# Residue replacements in a minibinder against a putative gamma-glutamylcyclotransferase from Periconia

Target sequence: MGAQPHTAFFYGTLMSPTVLALALQAPKSKDLNPTPAVLPAYTRRRVQNAAYPAIIPSTSSHSVQGMLISGLSDADIKALDRFEGDEYQRVEVKVRVVSSLSSASSQSAEGEGEEVEAETYIWIAGEDHLEDEEWDFERFVKEEMGGFLAGEGL

Starting minibinder: MNIVELIEALLRQLAAGEVDEELREALAEAYESGELTLEDVREAFRSYREEGGVSPEEFNRAVAAFLELLEEIEEASQ

A model of the two together, with the target as the first chain:
């Protein structure tokens, strides 16, 4: 059991160590070492009336910055599936490791780092429920995380 | 005191500007042991928000302070 560790790409609320730890019921000290990465050919958008984002496929001119986390057990994945719910589908993708998210511009993401296979959560509840607005992690942490954790918008 | 009650008590103390060390230690133990669940946090936040006399601004400040406390606990455990 748990013999096949998973690697996941997180681009939204789970990039907060606090949110991730609560979703997994495990402290950050449980040796989860996030690595900056870029997912090509996807775009990230805010979900209508929500503090959380979604990604959908897009053209090669778009990419999504995020974090890779490896060493996730089957139980961890089950907890993440419950956290994400039925608006998302877990799929396999290839991401490119970068040295930092600040250097993950479209220029830095083009062929510089190792490609890694990972799982991520893509939106399947219809594009008409997404805003054109890009989702901003710093805004989430500073202004929205408390309400998100309280279940605002559920 | 269960986990939900612990978080509620901490939110009230954080709103008042002081935190009991005993409650802080209990939170750290719950966090480190994996006993602190997202559902417990959500229930406590929801309950505190609905408590009479808590303004939206007061709620936001208390929650922000609680999340900073969790971050401090996480950093100390490394």
């Amino acid at each position: 059991m748990g013999a096949q560790p998973h690697t996941a790409f997180f681009y939204g609320t789970l990039m907060s160590p606090t949110v991730l730890a609560l979703a997994l019921q495990a402290p950050k000290s449980k040796d989860l070492n996030p690595t900056p990465a870029v997912l090509p050919a996807y775009t990230r958008r805010r979900v209508q009336n929500a503090a959380y984002p979604a990604i959908i496929p897009s053209t090669s001119s778009h990419s999504v910055q995020g974090m890779l986390i490896s060493g996730l057990s089957d139980a961890d994945i089950k907890a993440l599936d419950r956290f994400e719910g039925d608006e998302y589908q877990r799929v396999e993708v290839k991401v490119r490791v970068v040295s930092s998210l600040s250097s993950a511009s479209s220029q830095s993401a083009e062929g510089e780092g190792e490609e890694v296979e990972a799982e991520t959560y893509i939106w399947i509840a219809g594009e008409d429920h997404l805003e054109d607005e890009e989702w901003d992690f710093e805004r989430f942490v500073k202004e929205e995380m408390g309400g998100f954790l309280a279940g605002e918008g559920l | 005191m269960n986990i939900v009650e612990l978080i509620e008590a901490l939110l009230r103390q954080l709103a008042a500007g002081e935190v009991d060390e005993e409650l802080r230690e209990a939170l750290a133990e719950a966090y480190e042991s994996g006993e602190l669940t997202l559902e417990d946090v959500r229930e406590a936040f929801r309950s505190y928000r609905e408590e009479g006399g808590v303004s939206p601004e007061e709620f936001n400040r208390a929650v922000a302070a609680f999340l900073e406390l969790l971050e401090e606990i996480e950093e100390a455990s490394q």

All structures and outcomes described here were computed, and none rests on a binding measurement.

## Step 1: Phe45Leu and Glu74Ile

In the starting binder, Phe45 on helix 3 lay against target Leu149 and Ala150, and Glu74 on helix 4 touched target Lys28. Replacing them with leucine and isoleucine was predicted to be beneficial, and this variant became the parent, the design on which further replacements were made and judged.

Leu45 kept the same partners, while Ile74 settled against target Thr18 and Ala21, and binder Leu70 also reached Thr18. A nonpolar side chain plausibly suited these small helical residues better than a carboxylate, although neither replacement was tested alone.

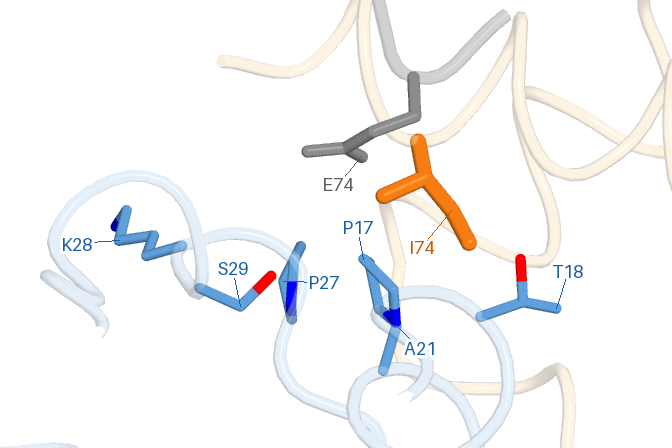
Glu74Ile near target Thr18, Ala21 and Lys28, with the old side chain in gray, the new one in orange and target residues in blue. Here and below, any dashes link polar atoms that lie close in one sampled model; the description keeps to bonds found in a majority of the models.

## Step 2: Arg42His

Binder Arg42, on helix 3, hydrogen-bonded to the backbone of target Phe148 and Leu149 and rested against Leu149, Ala150 and Gly151. Histidine in its place was predicted to be neutral, and the parent was retained.

His42 touched only target Leu149 but still bonded to its backbone. Preserving that bond may have been enough, despite the shorter reach.

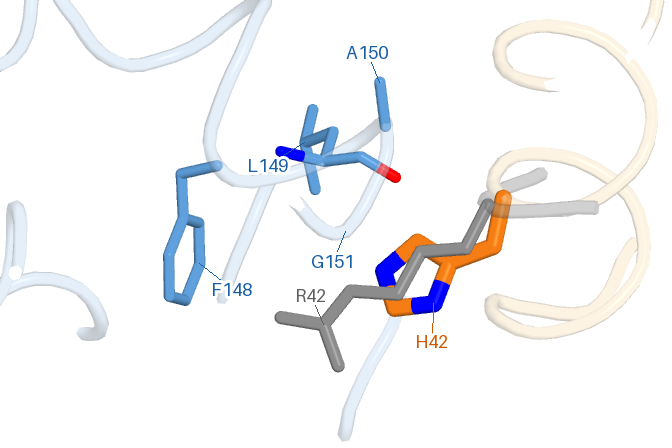
Arg42His beside target Phe148, Leu149, Ala150 and Gly151.

## Step 3: Leu67Ser

Leu67, on binder helix 4, made nonpolar contact with target Met145 and Leu149. The serine variant was predicted to bind much more tightly and became the parent.

Ser67 lay against target Thr18 and hydrogen-bonded to it through both side chain and backbone. Elsewhere, binder Arg46 gained a bond to the backbone of target Ala150, and binder Phe59 met target Gly146. Binder Arg42, Leu70 and Ile74 lost their links to target Phe148, Leu22 and Thr18, respectively. The small hydroxyl-bearing residue probably gave Thr18 a polar partner while letting the helices settle differently.

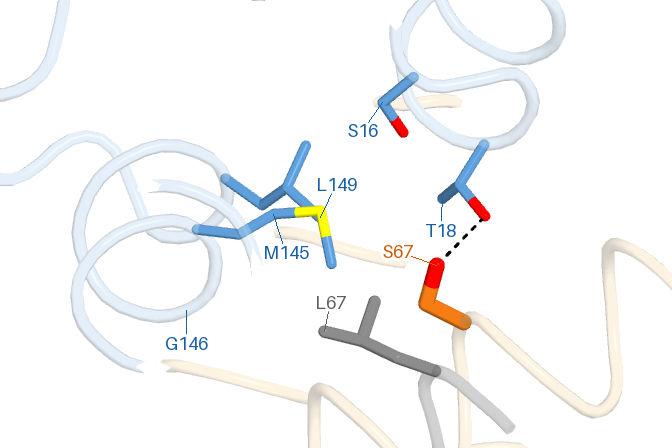
Leu67Ser with target Thr18, Met145 and Leu149.

## Step 4: Tyr31His and Ser67Phe

Tyr31 on binder helix 2 rested on target Pro27, and Ser67 was hydrogen-bonded to target Thr18. With histidine and phenylalanine at these positions, the design was a far poorer predicted binder and was set aside.

His31 only grazed the target. Phe67 contacted target Thr18, Gly146 and Leu149 without hydrogen bonds, the binder shifted, and its Arg46 left target Ala150. A cost for nonpolar bulk at position 67 would agree with step 3, but His31 may have contributed.

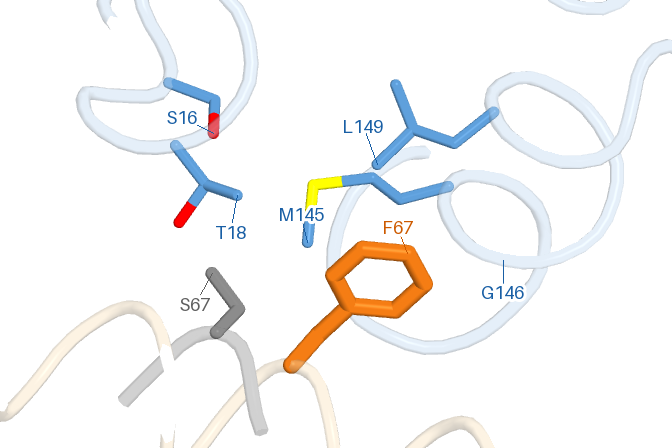
Ser67Phe with target Thr18, Gly146 and Leu149.

## Step 5: Tyr31Trp and Leu38Phe

This step enlarged binder Tyr31, which touched target Pro27, and Leu38, which sat on helix 3 against target Leu22 and Phe83. Predicted affinity was essentially unchanged, so neither replacement was carried forward.

Trp31 extended to target Ala21 and Ala26, and Phe38 to target Leu149, while binder Leu36 lost target Leu22. These sites apparently had room for larger rings, but the added contact brought no net gain.

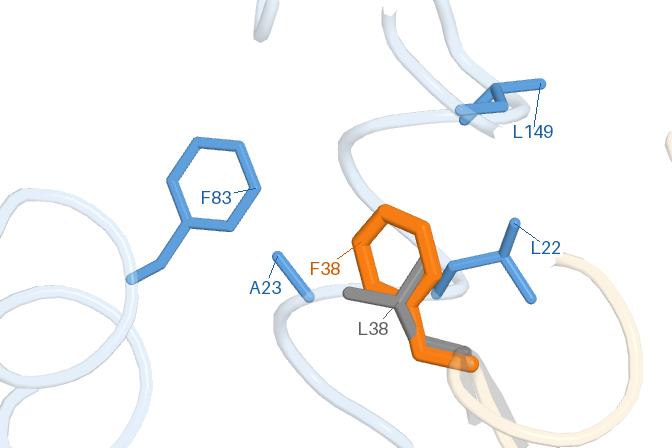
Leu38Phe among target Leu22, Phe83 and Leu149.

## Step 6: Arg46Phe

Arg46, on binder helix 3, lay against target Ala150 and hydrogen-bonded to its backbone. Phenylalanine here was expected to reduce affinity sharply, and the parent stood.

The variant could not be placed reliably on the target, so its contacts were unknown. A phenyl ring cannot donate the bond that arginine made, which offered one likely explanation.

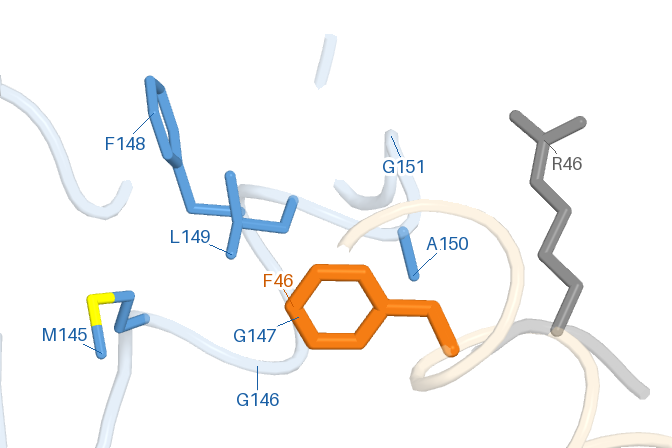
Arg46Phe near target Leu149, Ala150 and Gly151, with the variant laid onto the parent's pose.

## Step 7: Glu32Asp and Gln78Glu

Glu32 on binder helix 2 bonded through its backbone to target Lys28, and the C-terminal Gln78 brushed target Lys30, Asp31 and Leu32. Changing them to aspartate and glutamate was predicted to be deleterious, and both were dropped.

Asp32 preserved the backbone bond, whereas Glu78 made no lasting contact. Repulsion from target Asp31, or aspartate's weaker preference for helices, was conceivable, but the contacts did not account for the loss.

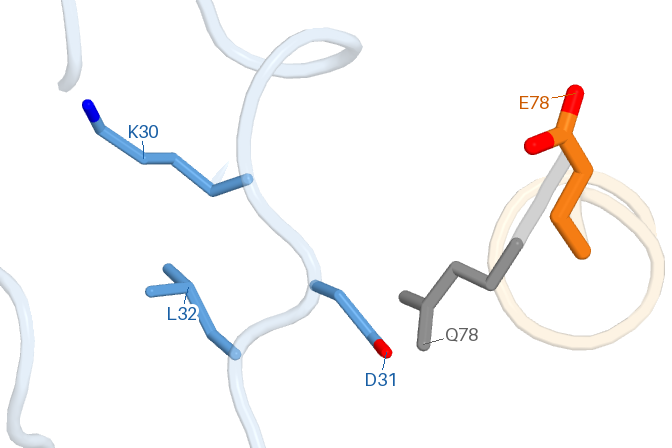
Gln78Glu near target Lys30, Asp31 and Leu32.

## Step 8: Val63Tyr

Binder Val63, on helix 4, sat against target Met145 and Gly146. Its replacement by tyrosine gave a design predicted to bind far more weakly, which was discarded.

No dependable binding pose emerged. Glycine lets a neighboring helix approach closely, so this site probably suited a compact nonpolar residue and left little room for a ring.

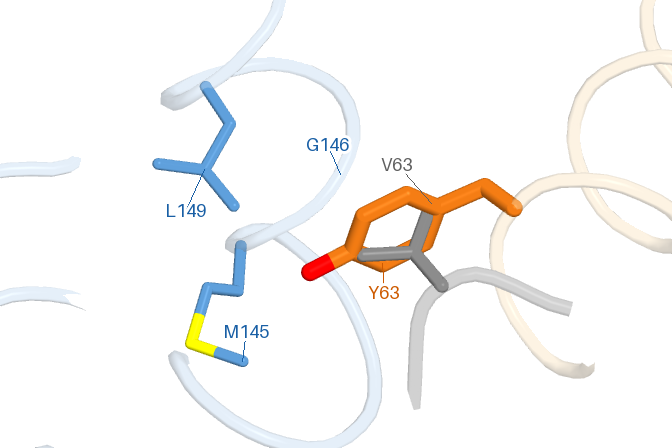
Val63Tyr opposite target Met145, Gly146 and Leu149.

## Step 9: Arg46Tyr

Binder Arg46, the partner of the target Ala150 backbone, was next replaced by tyrosine. The change was predicted to be strongly deleterious and was not kept.

The binder adopted a different pose, with Tyr46 against target Ile124, Gly126 and Glu127 and hydrogen-bonded to Glu127. This suggested that a rigid ring, even one bearing a hydroxyl, could not stand in for arginine at the original site.

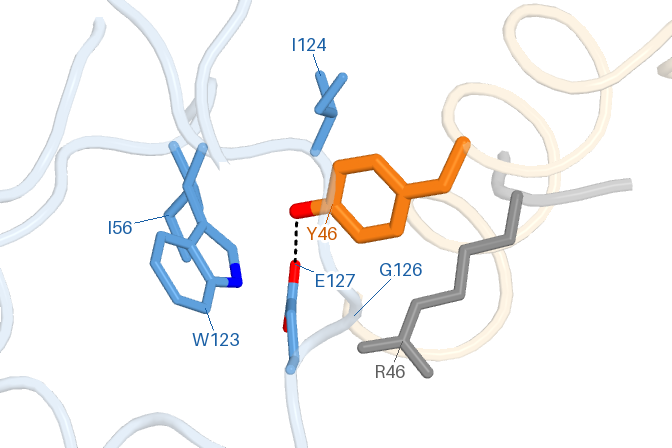
Arg46Tyr near target Ile124, Gly126 and Glu127, with the parent laid onto the variant's pose.

## Step 10: Arg46Tyr and Ala64Val

Tyrosine again replaced binder Arg46, which bonded to target Ala150, this time together with valine for Ala64, a helix 4 residue in marginal contact with target Val141. The pair was expected to reduce affinity greatly, leaving the parent in place.

The modelled complex was too uncertain to interpret. Because Arg46Tyr alone had carried a large penalty, the result said little about Val64 beyond its failure to compensate.

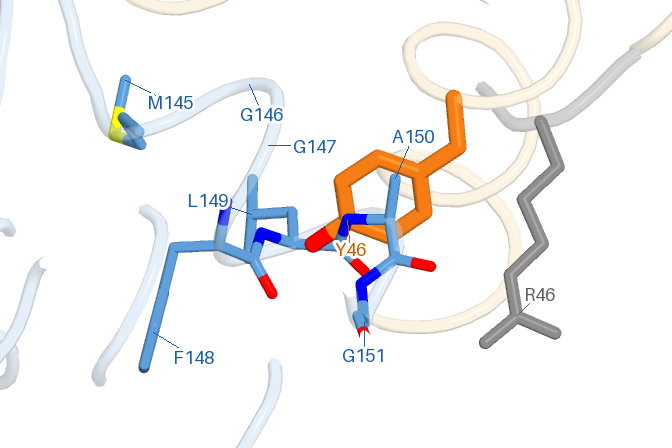
Arg46Tyr near target Leu149, Ala150 and Gly151, with the variant laid onto the parent's pose.

## Step 11: Glu71Ser

Glu71, on binder helix 4, touched target Pro17 and hydrogen-bonded to target Thr18. Serine made the design a poorer predicted binder, and glutamate was retained.

Ser71 still touched Pro17 but no longer bonded to Thr18. New contacts from binder Ser67 to target Met145 and from binder Ile74 to target Ala21 did not make up the difference. The position seemed to need a hydrogen-bond acceptor with enough reach.

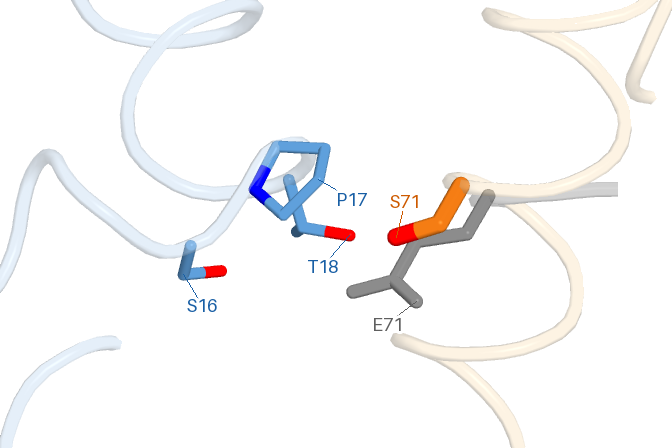
Glu71Ser beside target Ser16, Pro17 and Thr18.

## Step 12: Leu38Ile and Val41Tyr

On binder helix 3, Leu38 and Val41 both met target Leu22, and Leu38 also touched target Phe83. The variant with isoleucine and tyrosine was predicted to bind much more weakly and went no further.

Ile38 kept the same partners, and Tyr41 added target Leu149. Farther along the helix, however, binder Arg46 lost target Ala150 and binder Arg49 lost target Glu152. The ring may have pushed that end of the helix out of position, although an effect of Ile38 could not be excluded.

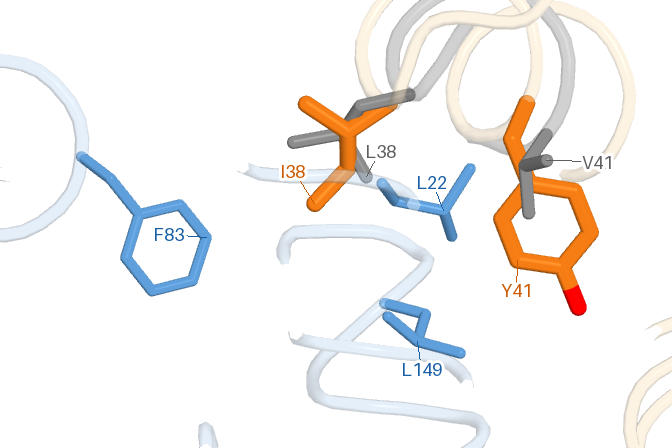
Leu38Ile and Val41Tyr with target Leu22, Phe83 and Leu149.

## Step 13: Val63Asp

Aspartate was substituted for binder Val63, which faced target Met145 and Gly146. A large reduction in affinity was predicted, and the parent remained.

The binder had no well-defined placement. Aspartate is close to valine in size, so burying a charge against a nonpolar surface was the likelier problem. Together with step 8, this pointed to a site sensitive to both size and polarity.

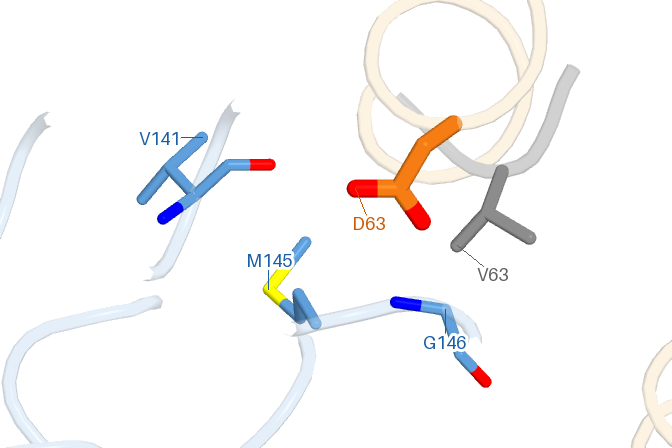
Val63Asp near target Val141, Met145 and Gly146.

## Step 14: Glu32Ala and Val41Phe

Binder Glu32 bonded through its backbone to target Lys28, and binder Val41 lay on target Leu22. Introducing alanine and phenylalanine was predicted to be highly deleterious, and neither was adopted.

Ala32 kept only faint contact with Lys28, while Phe41 spanned target Leu22 and Leu149. Binder Arg46 and Asn60 lost their bonds to the backbone of target Ala150 and Glu143, respectively. The resemblance to step 12 suggested crowding by a ring at position 41, though each case included another replacement.

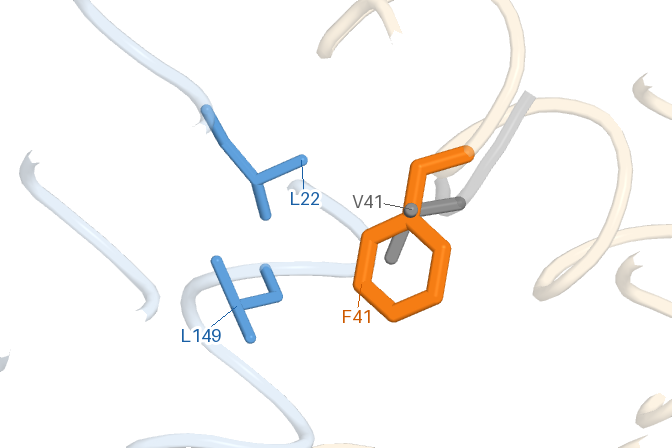
Val41Phe with target Leu22 and Leu149.

## Step 15: Arg42Met

In this parent, binder Arg42 bonded to the backbone of target Leu149 and touched target Ala150 and Gly151. The methionine variant was a much poorer predicted binder and was rejected.

Its position on the target could not be established. Methionine is long and flexible like arginine, but its side chain has no hydrogen-bond donor. Since histidine had kept the bond and was tolerated in an earlier parent, donating probably mattered more than length.

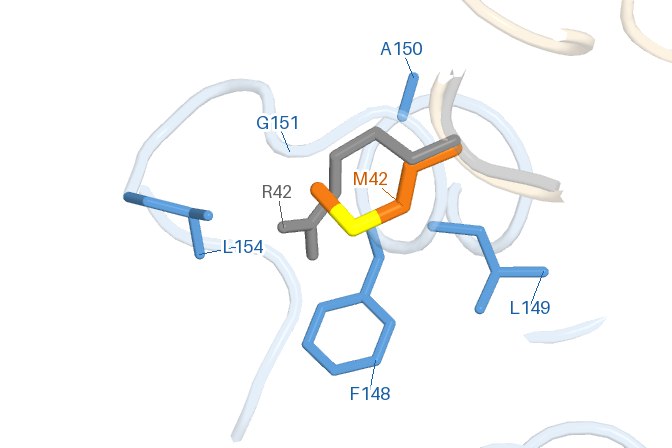
Arg42Met near target Leu149, Ala150 and Gly151, with the variant laid onto the parent's pose.

## Step 16: Val41Thr and Phe59Asp

Binder Val41 contacted target Leu22, and Phe59 on binder helix 4 covered target Gly146. With threonine and aspartate in their places, the design was predicted to bind far more weakly, so the parent was kept.

Thr41 stayed on Leu22, but Asp59 found no stable partner. The binder shifted, and its Leu36, Arg46 and Arg49 lost packing against target Leu22, Ala150 and Glu152, respectively. Both replacements put polar groups at nonpolar contacts, and either could have been responsible.

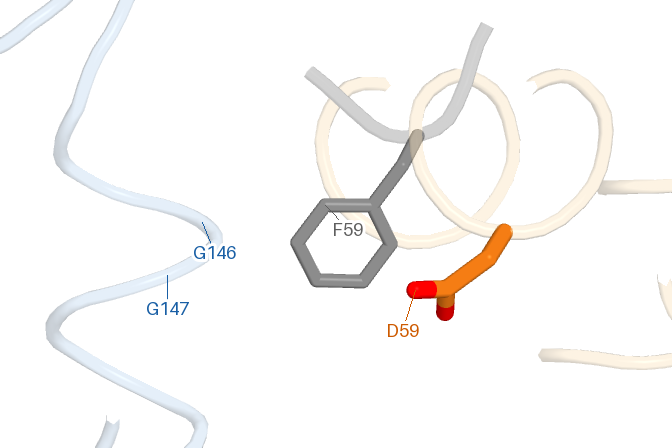
Phe59Asp near target Gly146 and Gly147.

## Step 17: Tyr31Gln and Leu45Met

Glutamine replaced binder Tyr31, which lay on target Pro27, and methionine replaced binder Leu45, which lay on target Leu149 and Ala150. The combination was expected to reduce affinity substantially and was not carried forward.

Met45 kept its partners, whereas Gln31 left Pro27 and only skimmed target Ala21 and Ser29. The pose moved, separating binder Arg46 and Arg49 from target Ala150 and Glu152. Steps 4 and 5 were also consistent with a large ring at position 31 steadying the binder, but no variant isolated that effect.

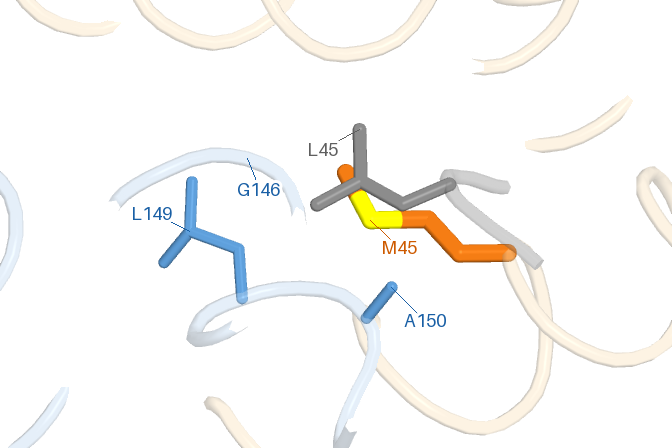
Leu45Met with target Gly146, Leu149 and Ala150.

## Step 18: Ala64Leu and Leu70Phe

On binder helix 4, Ala64 and Leu70 made only light contact with target Val141 and Thr18, respectively. Enlarging them to leucine and phenylalanine was expected to enhance affinity, and the variant became the parent.

Leu64 remained peripheral, while Phe70 lay across target Thr18, Ala21 and Leu22. Binder Glu71 gained a bond to the Thr18 backbone, and binder Ile74 met Ala21. The ring probably filled unused space, although leucine's contribution could not be separated from it.

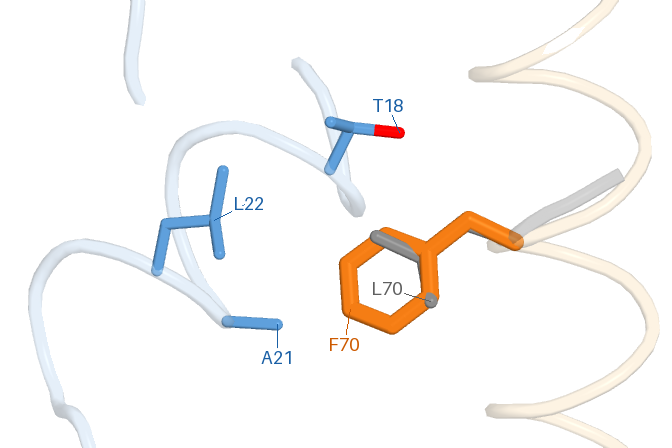
Leu70Phe with target Thr18, Ala21 and Leu22.

## Step 19: Arg46Gln and Glu71Arg

Binder Arg46 bonded to the backbone of target Ala150, while binder Glu71 touched target Pro17 and bonded to the side chain and backbone of target Thr18. The variant carrying glutamine and arginine was predicted to bind more weakly, and the parent was retained.

Gln46 preserved the contact and bond with Ala150, but Arg71 lost Thr18 and scarcely reached Pro17. Losing the acceptor at position 71 fitted step 11, although removing the charge at position 46 may also have mattered.

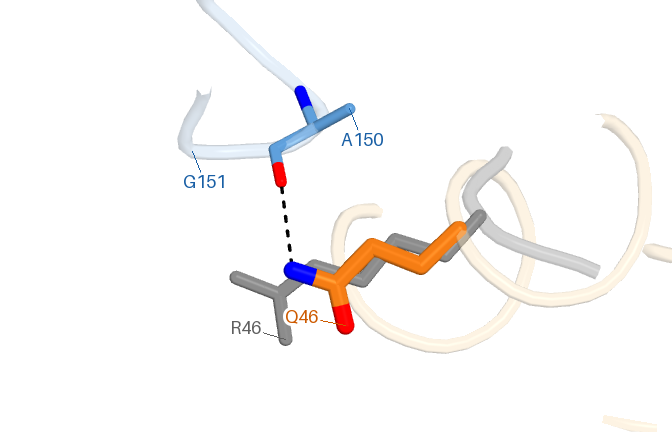
Arg46Gln beside target Ala150 and Gly151.

## The final design

The best design was that of step 18, carrying Phe45Leu, Ala64Leu, Leu67Ser, Leu70Phe and Glu74Ile. It was predicted to bind much more tightly than the starting binder, with a confidently modelled interface.

Final sequence: MNIVELIEALLRQLAAGEVDEELREALAEAYESGELTLEDVREALRSYREEGGVSPEEFNRAVLAFSELFEEIIEASQ

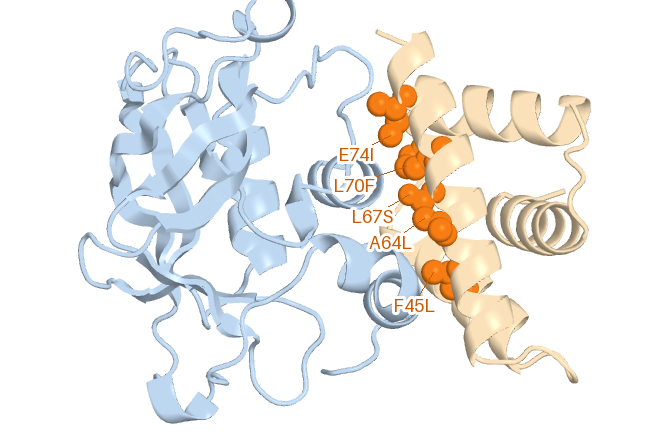
The final complex, with the target in pale blue, the binder in pale orange and side chains that differ from the start as orange spheres.

## What the predictions favored

Binder helices 3 and 4 carried most of the interface. Around target Thr18, the predictions favored a small hydrogen-bonding residue at binder position 67 and a long acceptor at 71, each supported by a single replacement. Beside these, nonpolar binder Leu38, Val41, Phe70 and Ile74 covered the patch formed by target Ala21 and Leu22, and binder Tyr31 lay on target Pro27 and Lys28, although these positions were varied only in pairs.

At the target helix ending in Leu149 and Ala150, the predictions favored hydrogen-bond donors at binder positions 42 and 46, probably to satisfy exposed backbone carbonyls. Binder Leu45 added nonpolar contact there, and binder Arg49 formed a salt bridge with target Glu152. Target Met145 and Gly146 suited a compact nonpolar residue at binder position 63, with binder Phe59 also on Gly146 and binder Asn60 bonded to the backbone of target Glu143.

The clearest changes to avoid were rings at binder position 46, loss of the donor at 42, bulk or negative charge at 63, nonpolar bulk at 67 and loss of the glutamate at 71. Paired replacements argued more tentatively against rings at 41, a charge at 59 and smaller polar residues at 31. Overall, the predictions favored added packing only where it left the hydrogen bonds to target Thr18, Leu149 and Ala150 intact.